# Supplementary Note: Sequential Edits to a Nanobody Against a Micrococcaceae Nucleotidyltransferase Domain-Containing Protein

## Target site and starting design

An arginine followed directly by a proline, on a strand of the target, gives this site its most distinctive feature: a positive charge set among hydrophobic side chains. The target is a nucleotidyltransferase domain-containing protein from Micrococcaceae, and the binder is a nanobody. All structures and all effects described here are computed with a structure prediction model; none is measured.

Target sequence: MIQAAKGTDLFIEFLSQRIGLWPLSPLQVTLFGSAARGDMGNRSDIDLLFIIPDGASDDLYERIADLAVEAYGLTGNDVRPMTYEAAEVHVAPIFDSITSEGIHVYGDEGWLRRRLAGKTAA

Starting nanobody sequence: EVKLVESGGGLVQPGGSLRLSCAASGSISELYIMGWYRQTPGKQRDLVADILDDDSTVYGDSVKGRFTISRDNTKNTVYLQMNSLKPEDTAVYYCYGNSSFAIRYWGQGTQVTVSS

Modelled complex:
Amino acid sequence: MIQAAKGTDLFIEFLSQRIGLWPLSPLQVTLFGSAARGDMGNRSDIDLLFIIPDGASDDLYERIADLAVEAYGLTGNDVRPMTYEAAEVHVAPIFDSITSEGIHVYGDEGWLRRRLAGKTAA
Amino acid sequence: EVKLVESGGGLVQPGGSLRLSCAASGSISELYIMGWYRQTPGKQRDLVADILDDDSTVYGDSVKGRFTISRDNTKNTVYLQMNSLKPEDTAVYYCYGNSSFAIRYWGQGTQVTVSS
Repeated sequence: MIQAAKGTDLFIEFLSQRIGLWPLSPLQVTLFGSAARGDMGNRSDIDLLFIIPDGASDDLYERIADLAVEAYGLTGNDVRPMTYEAAEVHVAPIFDSITSEGIHVYGDEGWLRRRLAGKTAA
Repeated sequence: EVKLVESGGGLVQPGGSLRLSCAASGSISELYIMGWYRQTPGKQRDLVADILDDDSTVYGDSVKGRFTISRDNTKNTVYLQMNSLKPEDTAVYYCYGNSSFAIRYWGQGTQVTVSS
């Protein structure tokens, strides 16, 4: 339990440092799913939400793919990016789950929450 | 490699329904998201719907409540049930899929036309 939690923290720091070197930044990156619930030590998939700027170039998509390959090489777990441009993000149960249970990795920690609140205002 | 083949497009009157299918073949065990985008000439592509391997779904705002994405794993096929169709739903609909390395695979597209 404690070792798995420390492993998760170190992995998040690795991801954050790598993403921070990119010439273009995602708006928000959040770890979710079983890995966020502390199941990183087994054959769990590593699910990452990437929210990126509208009209993002192929370079940003390629960097996300390269990061997933690098992280697989370091962890032995499949790394599965779920990538959306900002305009594509709307209210959905998966985003509510990520807002409540996700672990922040990079960028604006409040971006998703504010986006969903704006979409649900009467 | 993954190959995606769409079918089910066509001409329909406003208020009508269509069901699109996307059959996946090849190295399909690594697909963790399948879904649909659409594009009208002169516009950027729009996300229509995604389905994840745990059956979580995401819908574009303009289709939410009218379209339903589903999956039949025994046939490696994803469906898009489109109800209450409007002229603004006219577009080429593309199936797509993501694999473990975030490689995006695209189908050839199928035309949906909603017209009186």

Binder residues are numbered sequentially along the chain, not by an antibody scheme. The arginine and proline are target Arg80 and Pro81. In the starting model, binder Asp53 in CDR2 forms a salt bridge with Arg80, while Tyr32 in CDR1 packs against Arg80 and Pro81. Binder Ile33 and Leu52 cover target Met82. Val58, also in CDR2, meets Tyr84 and Phe95, and Asp50 hydrogen-bonds to Tyr84. In CDR3, Phe101 rests on Val69 and Ala102 sits against Ala65 and Pro81. Each mutant below is compared with the current lead, which at first is this starting design.

## R104Y

Arg104 lies near the end of CDR3, where it makes only marginal contact with target Tyr61. The edit replaces a long, positively charged side chain with a neutral aromatic one.

Predicted binding after R104Y is much weaker. The model does not settle on a reliable placement, so there are no new contacts to interpret. Loss of the positive charge is a plausible reason. The starting design remains the current lead.

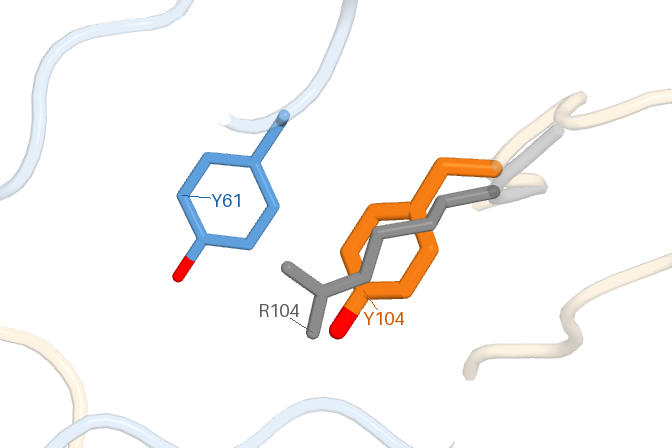
Close-up of R104Y, with the variant laid onto the earlier design's pose (old side chain gray, new one orange, target blue), near target Tyr61. Throughout, dashed lines are the polar contacts of just the one model drawn; the discussion ignores those that don't recur across predictions.

## F101Y

Phe101, in CDR3, packs against target Val69. The edit keeps the aromatic ring and adds a hydroxyl.

The binder bearing F101Y is predicted to perform about like the current lead. Tyr101 still packs against Val69, which suggests that the ring supplies most of what this contact needs and that the added polar group is tolerated. The edit is not carried forward.

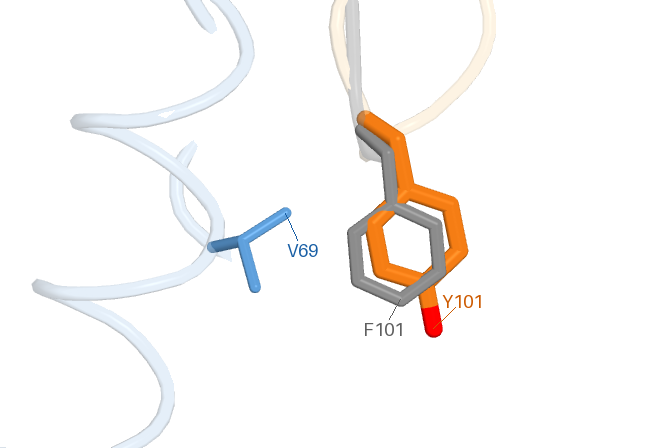
Close-up of F101Y beside target Val69.

## V58I

Val58, in CDR2, packs against target Tyr84 and Phe95. The edit lengthens a branched aliphatic side chain by one carbon.

Here is the model's call for V58I: binding is up. Ile58 keeps both aromatic neighbors and also reaches target Ala92 and Ile94, although binder Ser56 gives up its own packing on Ile94. The larger hydrophobic surface probably suits this greasy patch better. V58I is carried forward, and the V58I mutant becomes the current lead.

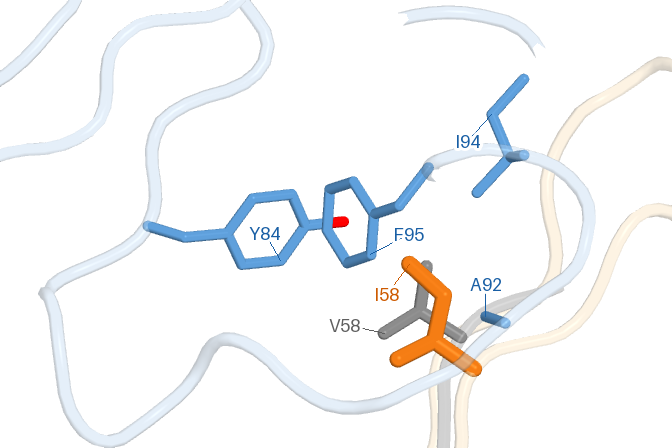
Close-up of V58I among target Tyr84, Ala92, Ile94 and Phe95.

## Y32F

In the current lead, Tyr32 of CDR1 packs against target Arg80. The edit removes its hydroxyl and leaves the ring.

The predicted outcome of Y32F for engagement of the target is essentially no change. Phe32 stays on Arg80 and adds contact with Met82. Binder Ser100 also gains packing on Arg80, while Phe101 loses its contact with Val69. The retained ring may account for the tolerance, since it can still cover Arg80 without the hydroxyl. The V58I mutant stays in the lead.

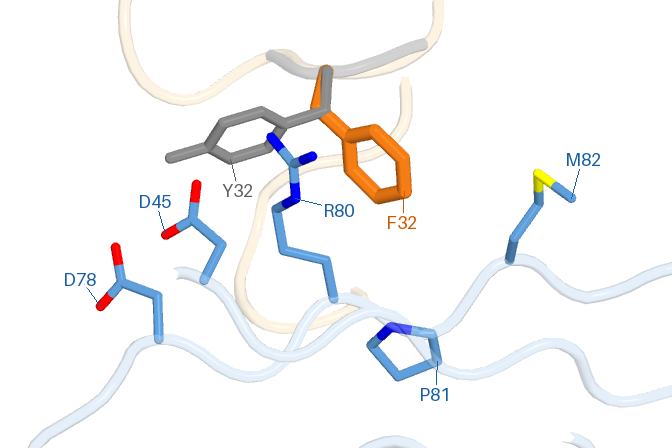
Close-up of Y32F near target Arg80, Pro81 and Met82.

## S100P

Ser100, in CDR3, lightly brushes target Asp78, Val79 and Arg80. The edit exchanges a small polar residue for a rigid, less polar one.

The modelled interaction between the target and the S100P variant is largely unaffected. Pro100 packs more firmly against Arg80, but that added contact brings no clear predicted gain. The loop appears to accept proline here. The edit is not carried forward.

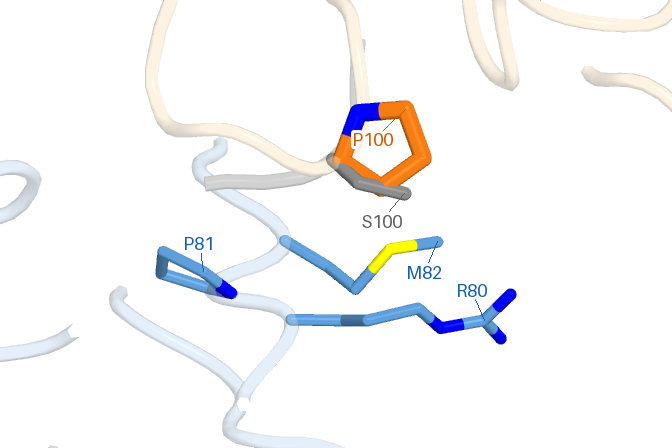
Close-up of S100P, with the old binder laid onto the new pose, near target Arg80, Pro81 and Met82.

## A102M/R104Y

Both edits fall in CDR3. Ala102 packs against target Ile64, Ala65 and Pro81, and Arg104 packs against Tyr61. The pair puts a long hydrophobic side chain in place of a methyl group and again removes the arginine's charge.

Predicted binding after A102M/R104Y is much weaker. No dependable interface emerges for either new residue. R104Y is already costly by itself in the starting design, so this pair cannot show what A102M contributes. The current lead is unchanged.

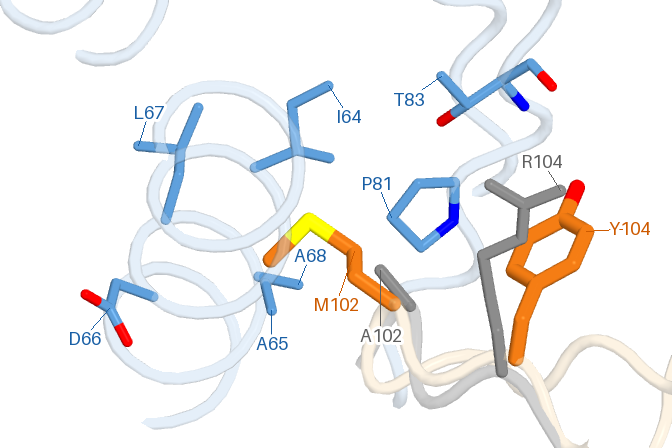
Close-up of A102M/R104Y, with the variant laid onto the earlier design's pose, around target Ile64, Ala65 and Pro81.

## A102M

This mutant tests the first of those edits alone. Ala102 again starts in contact with target Ile64, Ala65 and Pro81, and Arg104 is retained.

The binder bearing A102M is predicted to underperform the current lead by a wide margin. The model gives no trustworthy placement for Met102. With Arg104 intact, the loss follows from the methionine itself, probably because its extra bulk does not fit where alanine sits. The V58I mutant remains the lead.

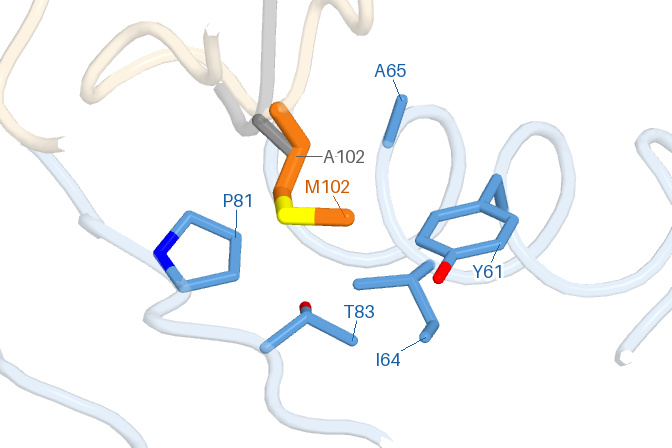
Close-up of A102M near target Tyr61, Ile64, Ala65, Pro81 and Thr83.

## I33M

Ile33, in CDR1, packs against target Met82. The edit trades a compact, branched side chain for a longer, more flexible one; both are hydrophobic.

Here is the model's call for I33M: binding is sharply down. No reliable pose is available to show where Met33 goes. The change in side-chain shape may matter, since hydrophobic character is kept, but the contacts cannot confirm this. The edit is dropped.

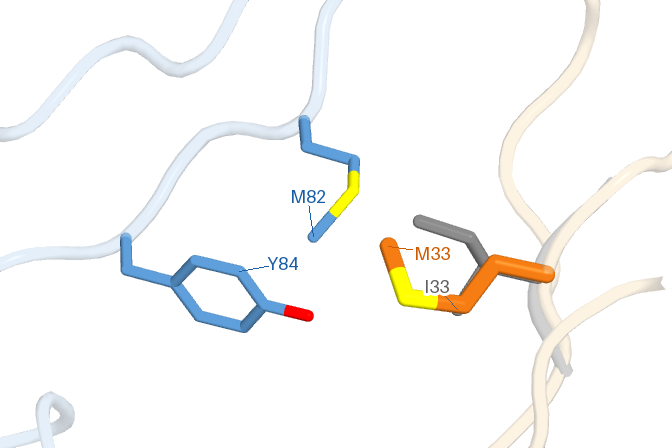
Close-up of I33M, with the variant laid onto the earlier design's pose, near target Met82 and Tyr84.

## S56A/I58M

Both edits are in CDR2. Ser56 has only slight contact with target Ile94, whereas Ile58 packs against Tyr84, Ala92, Ile94 and Phe95. The pair removes a hydroxyl and replaces branched isoleucine with flexible methionine.

The predicted outcome of S56A/I58M for engagement of the target is a large loss. The model proposes no dependable interface. Disturbing the well-packed Ile58 is a reasonable suspect, but the two edits are not separated, so neither can be blamed with certainty. The current lead stands.

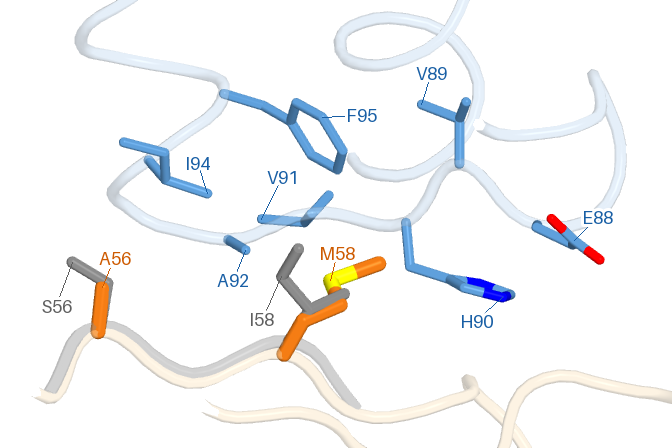
Close-up of S56A/I58M, with the variant laid onto the earlier design's pose, near target Ala92, Ile94 and Phe95.

## A102G

Ala102 in CDR3 packs against target Ile64, Ala65 and Pro81. This edit removes its methyl group, leaving no side chain beyond hydrogen.

The modelled interaction between the target and the A102G variant benefits. Gly102 itself keeps only a faint contact with Pro81. Elsewhere, binder Ser100 gains packing on Arg80 and Leu52 loses its packing on Met82. Relief of crowding is a likely reason, and it agrees with the poor result for methionine at this position. A102G is carried forward, so the current lead now bears V58I/A102G.

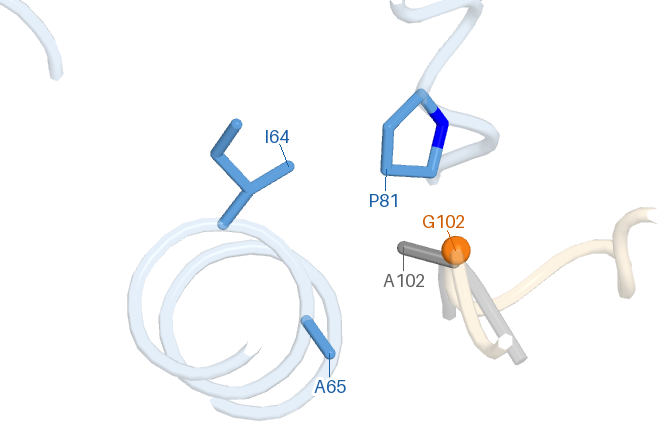
Close-up of A102G near target Ile64, Ala65 and Pro81.

## R104L

Arg104 packs against target Tyr61 in the current lead. The edit replaces it with leucine, which is hydrophobic and uncharged.

Predicted binding after R104L is much weaker. The variant has no reliable pose. Tyrosine and leucine differ greatly in shape but both lack the arginine's charge, which makes charge loss the simplest shared explanation. The V58I/A102G mutant remains in the lead.

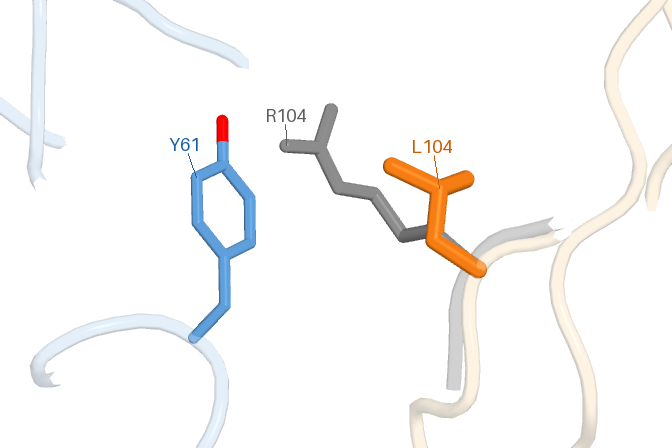
Close-up of R104L, with the variant laid onto the earlier design's pose, near target Tyr61.

## L52N

Leu52, in CDR2, has a weak contact with target Met82. The edit puts a polar amide in place of a hydrophobic side chain.

The binder bearing L52N is predicted to fall far short of the current lead. No convincing placement is found for Asn52. A polar group is probably a poor match for the hydrophobic surface around Met82, though the slight starting contact does not by itself explain so large a loss. The edit is not kept.

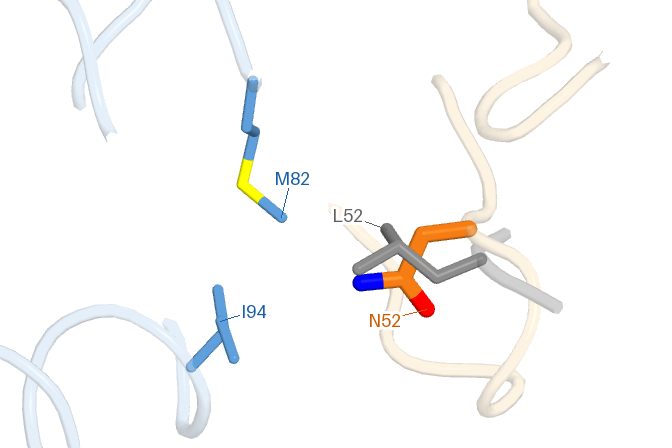
Close-up of L52N near target Met82 and Ile94.

## G102W

Gly102 only grazes target Pro81. The edit places the largest natural side chain at this CDR3 position.

Here is the model's call for G102W: binding is sharply down. The interface is not modelled with any confidence. Bulk is again the likely problem, as it is for methionine at the same position. The lead does not change.

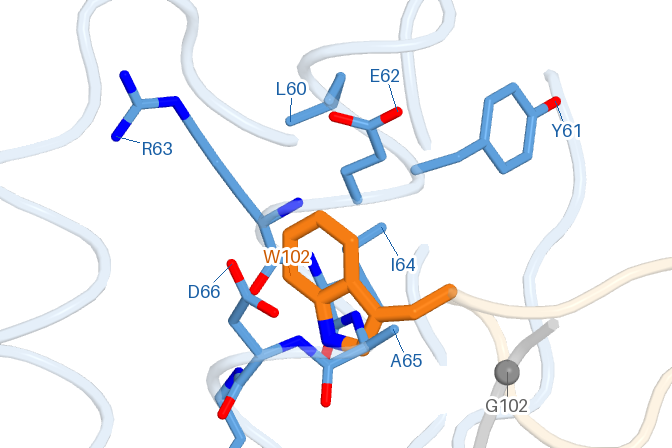
Close-up of G102W, with the variant laid onto the earlier design's pose, around target Tyr61, Ile64 and Ala65.

## Y59P

Tyr59, in CDR2, sits at the edge of the interface and scarcely meets target His90. The edit removes an aromatic side chain and introduces a rigid proline.

The predicted outcome of Y59P for engagement of the target is a large loss. No reliable pose results. So little contact is at stake that the cause may lie within the binder, where proline restricts the backbone. The current lead is retained.

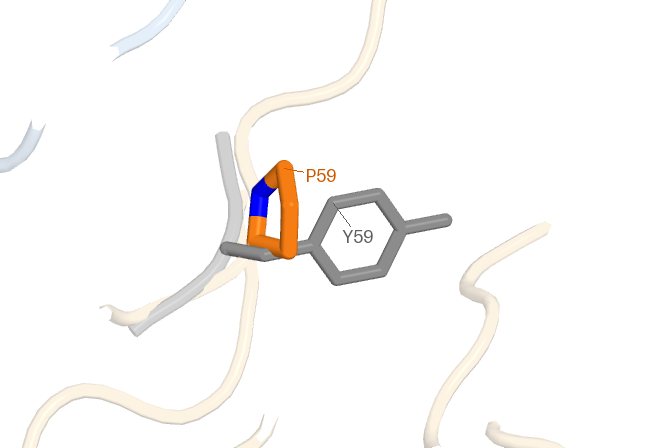
Close-up of Y59P, with the variant laid onto the earlier design's pose; no target residue is close enough to be drawn.

## D53L

Asp53, in CDR2, forms a salt bridge with target Arg80. The edit substitutes a neutral, hydrophobic side chain.

The modelled interaction between the target and the D53L variant suffers badly. Leu53 has little contact with Arg80. Tyr32 gains packing on Pro81 and a hydrogen bond to its backbone, while Ser100 loses its packing on Arg80. The new Tyr32 contacts evidently do not compensate, and the lost charge pairing is the likely reason. Asp53 is kept.

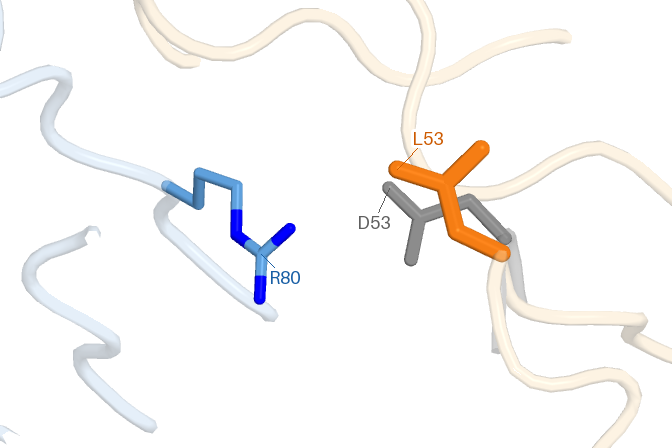
Close-up of D53L beside target Arg80.

## Y32F/S100P

This mutant joins two edits in the V58I/A102G background. Tyr32 and Ser100 both pack against target Arg80 beforehand.

Predicted binding after Y32F/S100P is stronger. Phe32 still packs on Arg80, while Pro100 touches Val79 and Arg80 only lightly. Leu52 regains packing on Met82, the Asn98 side chain hydrogen-bonds to the backbone of Pro81, and Phe101 pairs backbone to backbone with Val79. Tyr37 loses its hydrogen bond to Glu88. The added contacts may explain the gain. Each edit alone is roughly neutral in the earlier V58I background, so neither receives separate credit. Both are carried forward.

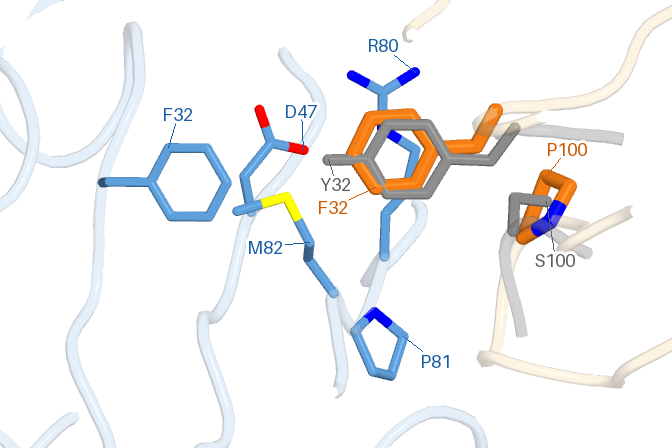
Close-up of Y32F/S100P near target Arg80, Pro81 and Met82.

## S56Q

Ser56, in CDR2, has slight contact with target Ile94. The edit installs a longer, still polar side chain.

The binder bearing S56Q is predicted to perform about like the current lead. Gln56 packs against Ile94, but Leu52 loses its packing on Met82. This exchange may leave little net benefit. Ser56 is retained.

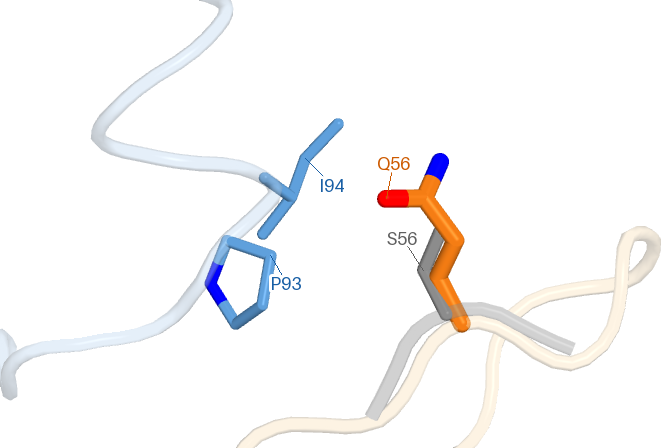
Close-up of S56Q near target Pro93 and Ile94.

## Final design

The best design overall carries Y32F, V58I, S100P and A102G, and its predicted binding is far stronger than that of the starting nanobody.

Final nanobody sequence: EVKLVESGGGLVQPGGSLRLSCAASGSISELFIMGWYRQTPGKQRDLVADILDDDSTIYGDSVKGRFTISRDNTKNTVYLQMNSLKPEDTAVYYCYGNSPFGIRYWGQGTQVTVSS

Its modelled interface is confident. Besides the Asp53–Arg80 salt bridge, Arg104 now pairs with target Asp58 and packs on Tyr61, while framework Asp61 pairs with Lys119. Phe101 reaches Ala68, Val69 and Tyr72.

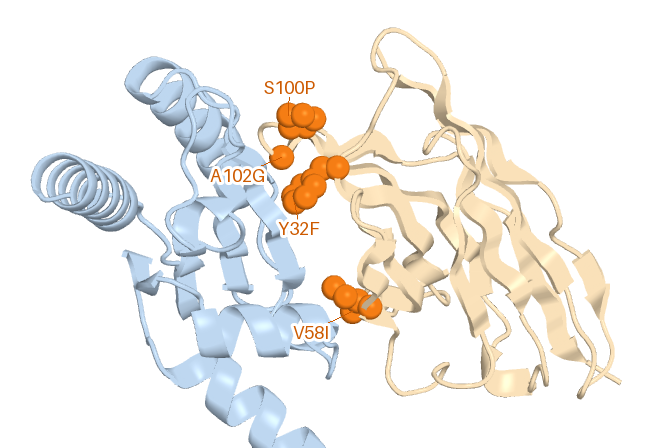
The whole final complex, with the target in pale blue, the binder in pale orange, and the side chains that differ from the start as orange spheres.

## What this target wants from a binder

The predictions favor an acidic residue at binder position 53 to meet Arg80, and arginine at 104, where both neutral replacements tried are costly. An aromatic side chain suits position 32; phenylalanine and tyrosine are close to interchangeable there when tested alone. The same holds at 101, beside Val69.

The hydrophobic surface favors isoleucine at 33 and leucine at 52, both near Met82, and isoleucine at 58, which improves on valine. Methionine at 33 is strongly disfavored; at 58 its effect remains uncertain because it is tried only alongside S56A. Position 102 calls for minimal size: glycine is preferred to alanine, and methionine and tryptophan are both poorly predicted.

Position 56 accepts serine or glutamine with little difference. Proline is tolerated at 100 and belongs to the favorable pair with Phe32, but it is best avoided at 59. Asp50, Asp61, Lys64 and Asn98 also make polar contacts in the final model; these are sensible to preserve, although no edit tests them.